# Antibody substitutions against a bacterial ABM domain protein

The target was a bacterial protein containing an ABM domain. Its site combined an acidic helical stretch, exposed prolines, an aromatic ring and nearby loops. The binder was an antibody Fv. All structures and binding effects described here were computed, and none was measured.

Target sequence: MDIPAGAIVREWSALVETARVDEYLTFMRDTTYDRYVAIDGNLGTHIHSRDLGDGRTEVRVLSHWRDEAAIRAFAGYDIQRPISYPDDDEFLLEHPQPVRHWTLR

Starting binder: VH: QVQLQQPGAELVKPGASVKLSCKASGYTFTRYSIHWVKQRPGRGLEWIGRIRARGGLTKYNEKFKSKATLTVDKPSSTAYMQLSSLTSEDSAVYYCARYIRRSDERRDYWGQGTTVTVSS VL: QAVVTQESALTTSPGETVTLTCRSSTGADSAFPYVNWVQEKPDHLFTGLIGGKLSRFPGVPARFSGSLIGNKAALTITGAQTEDEAIYFCALWDNYQWVFGGGTKLTVL

A model of the two together, with the target as the first chain:
């Protein structure tokens, strides 16, 4: 599926313990992913991880959106606030960074 | 057979402190957080905060930050909540709960609650 | 701090369908609010009913279902039974905290 230029890329990221990352990714695949892709205007969503080598792993969700209205249907009025789920509170080592948005060129 | 055991009652004087216990069994204590909830008649439930048994990391409802202190003792699989500077507003039932949901069938478990009565 | 509002009391009859609602004072904060429904029976017996994906926890009777109606979470009991007389709390996940409603006393007569 081609994602058109002008689409919005939404980046959410957080830190988890490396020892628990597989458990967290299983939760994300089984629950969090579905909430992204259920929104009309979500053009794709991908989950990434990067072992930082110090017992922490960075997890990142990149999602592609047709327009800001689709993101508001997912995230509400303040689209820069990270969306959290109760299970995130069990795994995240700190509050997530503010969400970043990009324009696909 | 997950269980969270709490003492049934505590009678305390105004201005004192009380330390409520919550002994966990039937699961790996360090894999879950313990949440604390206050119930007063007619007032519903209020979330006080939670503590991760792994590492002792706490998060509090701002309303309770100066009232409650959450700790854990990993060897005894016991969570504690200390309530300080007690007043009549602190008279309530206090629950501990292992509150975690995973898509793979996890559920919450609640203690039976400790009734704290603050009276002179 | 968000306020979660529930009906204070509802009355129904055995076999009837009843719907309890739960709303945050901050309005529609996301497309799918993360909500849990909990039943309290006498002697502080709390039983979880509905979890965050609006699914029943294991062992919960099929007559209980969770849904979203507009900007509200809803618990529907289809064909209420006399043993469903209880207090029902919702908890919404809001700004990294659980926020409980005041509870709905359901009477079944």

Numbering runs sequentially along each chain. Binder residues are marked heavy or light, and all others belong to the target. Initially, the heavy chain formed salt bridges with Glu17, Glu23 and Asp89, while light-chain aromatics lay against the segment from Pro82 to Pro86.

## Design 1: light F32N

Light Phe32, in CDR-L1, hydrogen-bonded to Arg35 through its backbone. When F32N was applied, predicted binding stayed flat. The asparagine only grazed Arg35, but the backbone of light Ala31 picked up a bond to it, perhaps compensating. The starting design was retained.

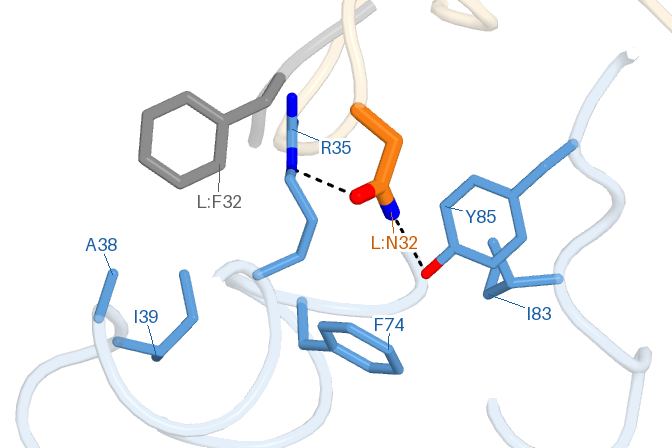
Light F32N, with the old side chain in gray, the new in orange, and target residues including Arg35, Ile39 and Tyr85 in blue. Dashes in these pictures mark polar contacts in a single prediction; some don't hold up in repeat predictions, and the text doesn't count them.

## Design 2: light Y34L

Light Tyr34, also in CDR-L1, rested against Tyr85 and Pro86. The predicted call on Y34L was no real change in binding, so it was set aside. Leucine reached only Pro86. New contacts elsewhere, including a salt bridge from light Asp94 to Arg81, may have offset the smaller footprint and several lost hydrogen bonds.

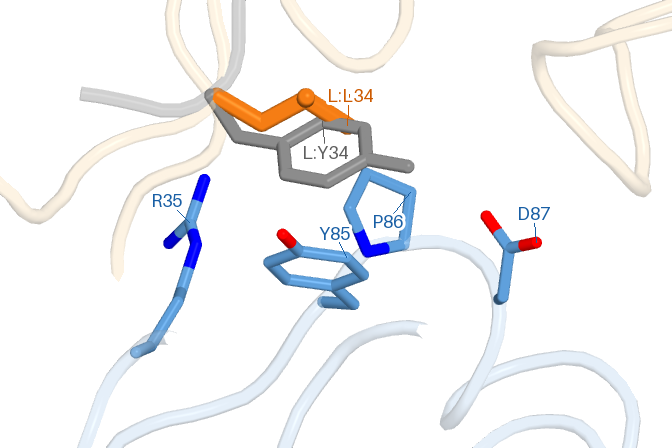
Light Y34L beside target Tyr85, Pro86 and Asp87.

## Design 3: heavy G55N / light Y96F

Heavy Gly55, in CDR-H2, had no stable contact. Light Tyr96, in CDR-L3, bonded to the Pro82 backbone and lay against Pro82, Ser84 and His95. The pair was predicted to render the binder more potent, and this became the best design so far.

The asparagine brushed Glu17. Phenylalanine gave up the hydrogen bond but extended its packing to Leu92 and Pro96. Without a hydroxyl to satisfy, the ring may have settled better into this largely nonpolar patch, though neither substitution was tested alone.

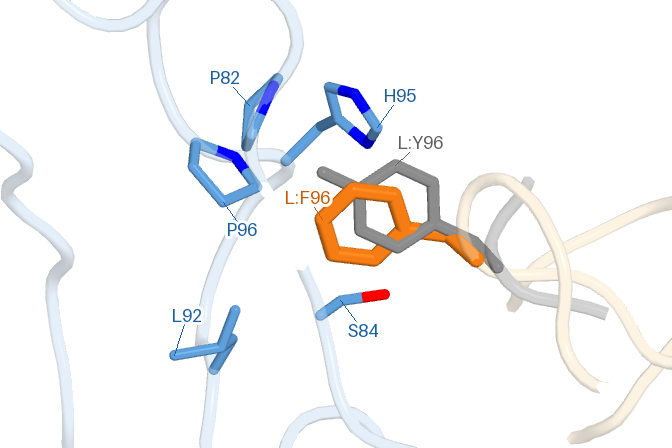
Light Y96F among target Pro82, Ser84, Leu92, His95 and Pro96.

## Design 4: light F96S/W98Q

Light Phe96 occupied that patch, and light Trp98 leaned on Pro86. Together, F96S/W98Q greatly decreased predicted affinity and were discarded. No reliable binding pose emerged, so new contacts could not be assigned. Aromatic faces stack well on proline rings, and losing both probably removed important anchoring.

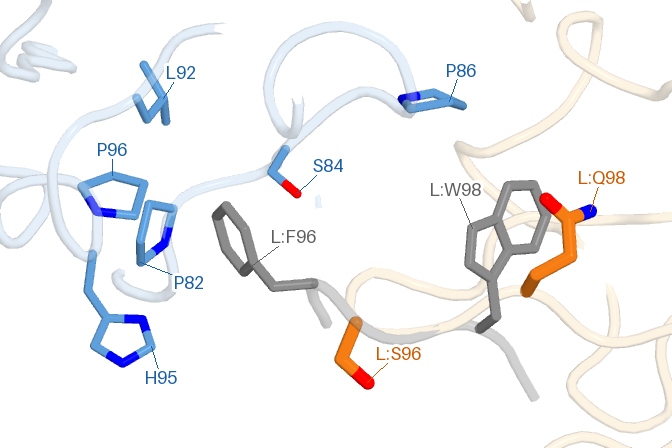
Light F96S/W98Q with target Pro82, Pro86, Leu92, His95 and Pro96.

## Design 5: heavy N55H

Heavy Asn55 made only glancing contact with Glu17. With N55H applied, predicted binding held level, and asparagine stayed. Histidine touched and hydrogen-bonded to Glu17, but such a bond may gain little over the bonds to water it replaces.

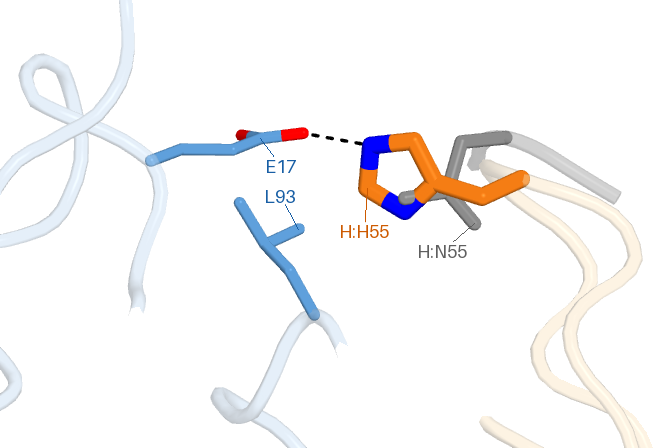
Heavy N55H near target Glu17 and Leu93.

## Design 6: light A31M

Light Ala31 had no persistent contact in the best design so far. A31M was predicted to do essentially nothing to binding and was not kept. Methionine found no partner either, so its extra nonpolar surface apparently went unused.

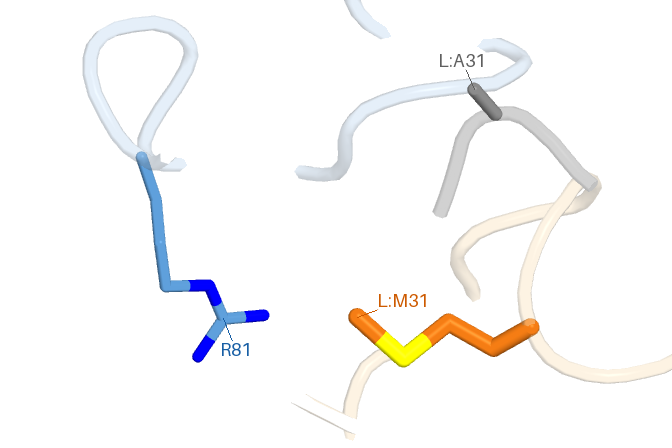
Light A31M and target Arg81, with the old binder overlaid on the new pose.

## Design 7: heavy N55D/R101Q

Heavy Asn55 skimmed Glu17, and heavy Arg101, in CDR-H3, skimmed Asp87 and Glu90. N55D/R101Q left the modelled binder about equally potent and was not adopted. Neither new residue engaged the target consistently. Heavy Arg102 gained a salt bridge to Asp87, possibly balancing the shift toward negative charge.

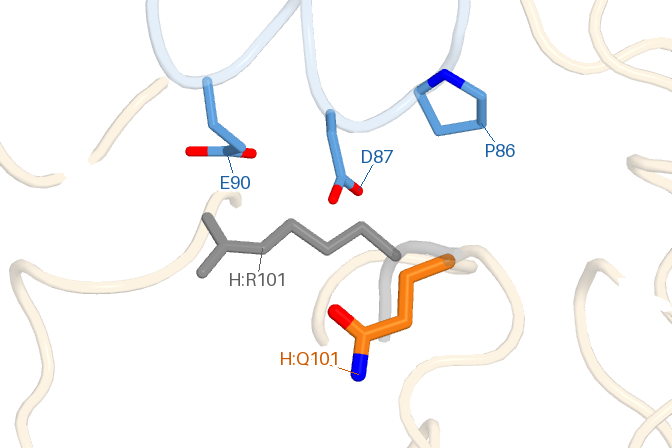
Heavy R101Q near target Pro86, Asp87 and Glu90.

## Design 8: heavy R102K

Heavy Arg102 bonded to Asp87 through its backbone. R102K did not appreciably alter predicted affinity, and arginine remained. Lysine preserved the charge but held no lasting contact, suggesting that the backbone bond had contributed little.

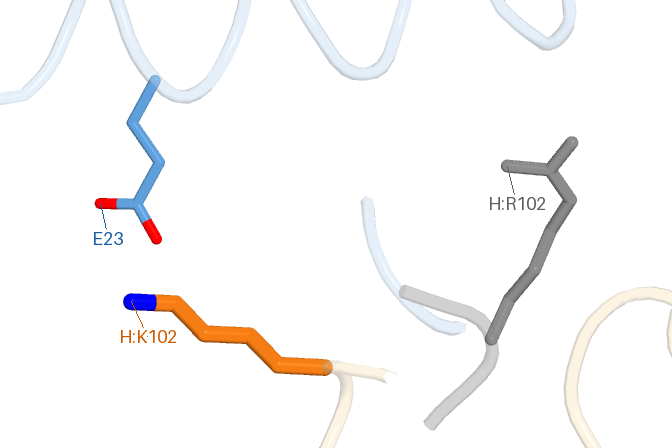
Heavy R102K and target Glu23, with the old binder overlaid on the new pose.

## Design 9: heavy S103D / light N95Y

The backbone of heavy Ser103 bonded to Asp87, while light Asn95 just reached Arg81. With both substitutions applied, predicted binding stayed about the same, and neither was carried forward. Aspartate sat near the like-charged Glu23, whereas tyrosine packed against Arg81. Heavy Arg102 also gained contacts with Phe27 and Asp30, so repulsion and new interactions may have cancelled.

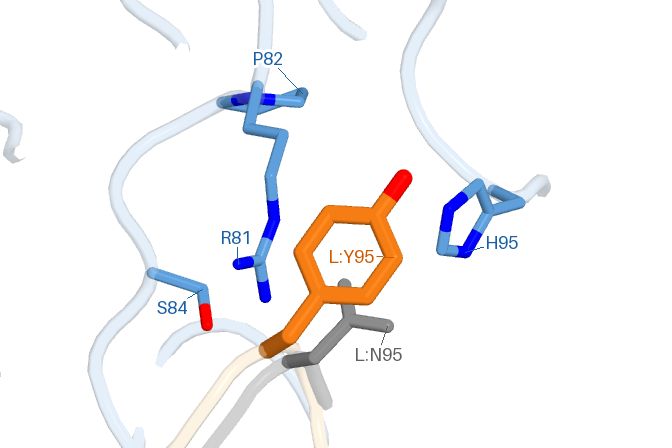
Light N95Y beside target Arg81, Pro82, Ser84 and His95.

## Design 10: heavy S33R / light W98H

Heavy Ser33, in CDR-H1, hydrogen-bonded to Glu90, and light Trp98 covered Pro86. The computed verdict was reduced binding, and the pair was dropped.

Arginine formed a salt bridge with Asp89 and bonded to the Pro86 backbone, but the hydrogen bond to Glu90 was gone. Histidine made no steady contact, and light Phe96 slipped off Pro82. The new charge pair apparently could not repay these losses, though either substitution could have been responsible.

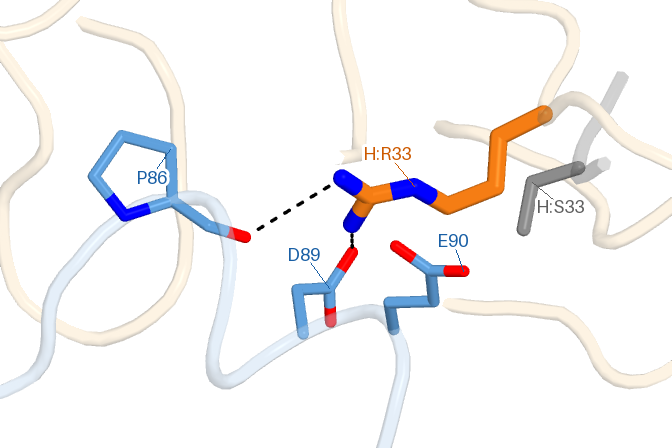
Heavy S33R among target Pro86, Asp89 and Glu90.

## Design 11: heavy K59T / light F96N

Heavy Lys59, in CDR-H2, hydrogen-bonded to His95, which light Phe96 also touched within its proline-lined patch. These substitutions were predicted to render the binder less potent and were rejected.

The pose shifted. Threonine bonded to Asp89, and asparagine to Arg81, Ser84 and the Pro82 backbone, but the packing at light position 96 shrank to Ser84 alone. As in design 4, polar groups seemed a poor replacement for the ring, although a second substitution again clouded the comparison.

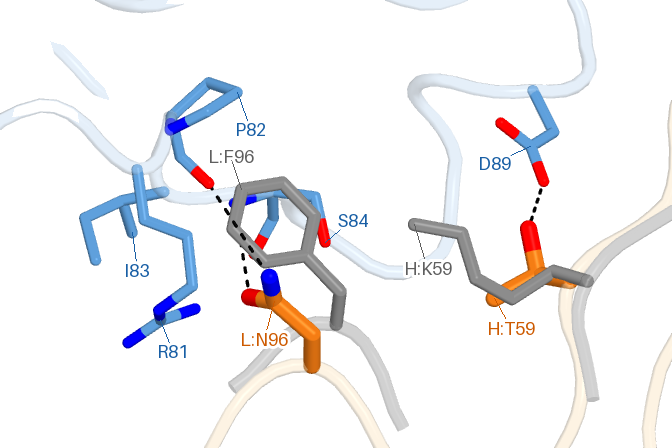
Light F96N and heavy K59T with target Arg81, Pro82, Ser84 and Asp89, the old binder overlaid on the new pose.

## Design 12: heavy S33K / light D29E

Heavy Ser33 bonded to Glu90, and light Asp29 lightly touched Phe74, Ala75 and Gly76. The combined change decreased predicted affinity and was not kept. Lysine formed salt bridges with Asp89 and Glu90, while glutamate merely grazed Arg35. As in design 10, a long cation had replaced the serine, and the cost of stripping water from its charge may have outweighed the pairing.

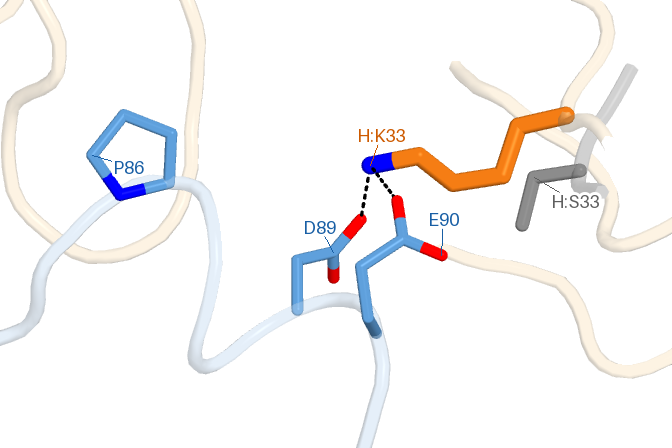
Heavy S33K among target Pro86, Asp89 and Glu90.

## Design 13: heavy R52K/R106M

Heavy Arg52, in CDR-H2, bonded to the backbones of Asp89 and Leu92 and lay against Glu90 and Phe91. Heavy Arg106 had no stable contact. When R52K/R106M was applied, predicted binding went up, giving a new best design so far.

Lysine kept both backbone bonds and added a salt bridge to Asp89, while methionine stayed clear of the target. Heavy Ser33 regained a backbone bond to Glu90, and heavy Arg31 paired with Glu23, despite approaching the like-charged Arg20. Lysine's compact charged tip plausibly fitted these oxygens better, but an indirect effect of methionine could not be excluded.

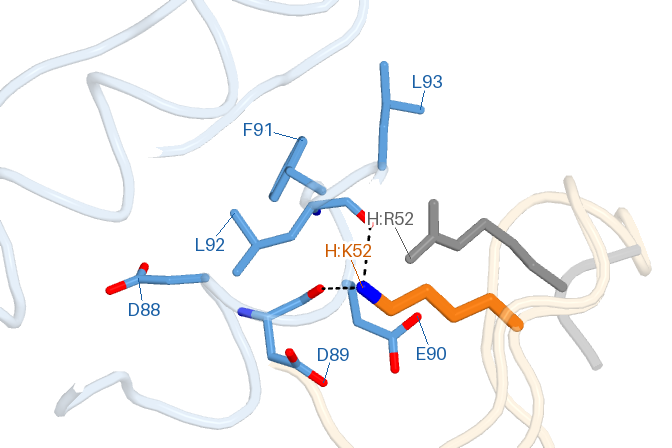
Heavy R52K beside target Asp89, Glu90, Phe91 and Leu92.

## Design 14: heavy S33H/N55V

Heavy Ser33 held Glu90 through both backbone and side chain, and heavy Asn55 now bonded to the Leu93 backbone. The prediction for S33H/N55V was sharply reduced binding, so both were discarded.

Histidine touched Glu90 without bonding to it, valine lost contact, and the salt bridge from heavy Arg31 to Glu23 disappeared. Every larger replacement for heavy Ser33 had now accompanied a decline, suggesting limited room there, although each came with another substitution.

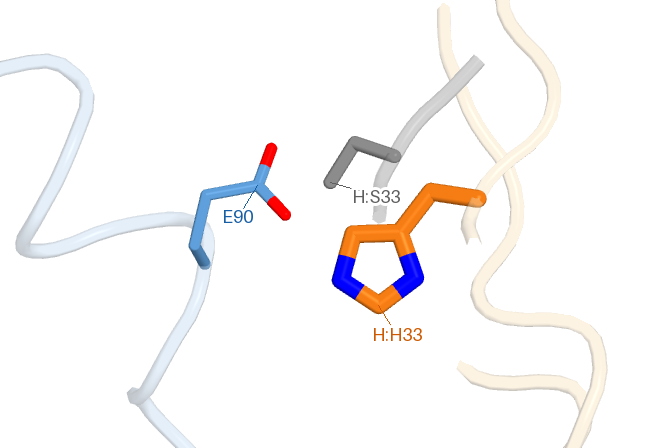
Heavy S33H against target Glu90.

## Design 15: light Y34W

Light Tyr34 now lay against Tyr85, Pro86 and Asp87 and hydrogen-bonded to Asp87. Y34W made the modelled binder more potent, and this became the best design so far.

Tryptophan lost that bond but kept the packing and also reached Thr31. Elsewhere, heavy Tyr99 bonded to the Asp87 backbone, heavy Arg102 paired with Asp30, and light Phe32 met Ile39. The broader ring probably filled the space between helix and loop. Since leucine had been tolerated in design 2, aromatic bulk here seemed helpful rather than essential.

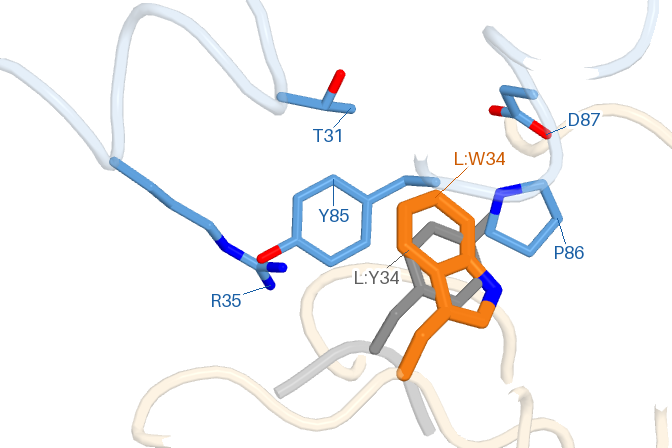
Light Y34W among target Thr31, Tyr85, Pro86 and Asp87.

## Design 16: light A31S

Light Ala31 made slight contact with Ala73. A31S decreased predicted affinity, so alanine stayed. Serine bonded to the Ala73 backbone, but light Trp34 lost Asp87, heavy Arg101 lost Phe27, and light Lys53 lost its salt bridge to Asp30. Bulk was an unlikely cause, since methionine had been tolerated. The new bond may instead have drawn the binder away from better contacts.

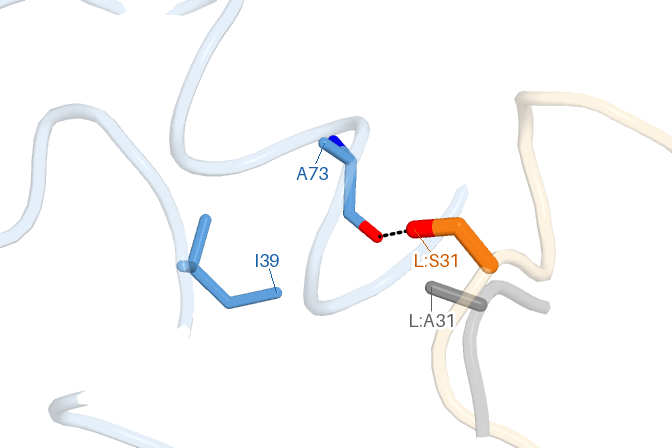
Light A31S near target Ile39 and Ala73.

## What the target wants from a binder

Design 15 was the best overall, with a confidently modelled interface and far better predicted binding than the start. It carried heavy R52K/G55N/R106M and light Y34W/Y96F.

Final binder: VH: QVQLQQPGAELVKPGASVKLSCKASGYTFTRYSIHWVKQRPGRGLEWIGRIKARNGLTKYNEKFKSKATLTVDKPSSTAYMQLSSLTSEDSAVYYCARYIRRSDEMRDYWGQGTTVTVSS VL: QAVVTQESALTTSPGETVTLTCRSSTGADSAFPWVNWVQEKPDHLFTGLIGGKLSRFPGVPARFSGSLIGNKAALTITGAQTEDEAIYFCALWDNFQWVFGGGTKLTVL

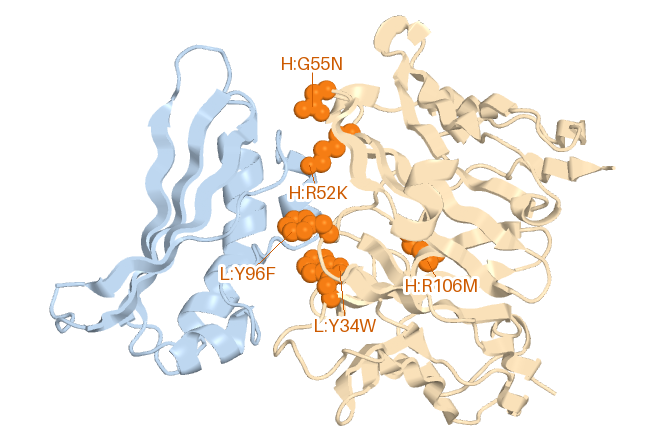
The final complex, with the target in pale blue, the binder in pale orange and the substituted side chains as orange spheres.

The predictions favored aromatic cover over the target's prolines: light Trp34, Trp93 and Trp98 around Pro86, and light Phe96 against Pro82, His95 and Pro96. Tryptophan at light position 34 was the only gain isolated to a single substitution.

The modelled interface met the acidic residues with cations: heavy Arg50 and Lys52 at Asp89, heavy Arg54 at Glu17, heavy Arg31 and Arg101 at Glu23, and heavy Arg102 and light Lys53 at Asp30. Glu90 appeared best served by hydrogen bonds from the small heavy Ser33 and contact with heavy Tyr99.

The predictions argued against enlarging heavy Ser33, replacing light Phe96 or Trp98 with smaller polar residues, and placing serine at light position 31, though only the last was tested alone. An added hydrogen bond or salt bridge was no guarantee of stronger predicted binding, especially when existing contacts were lost.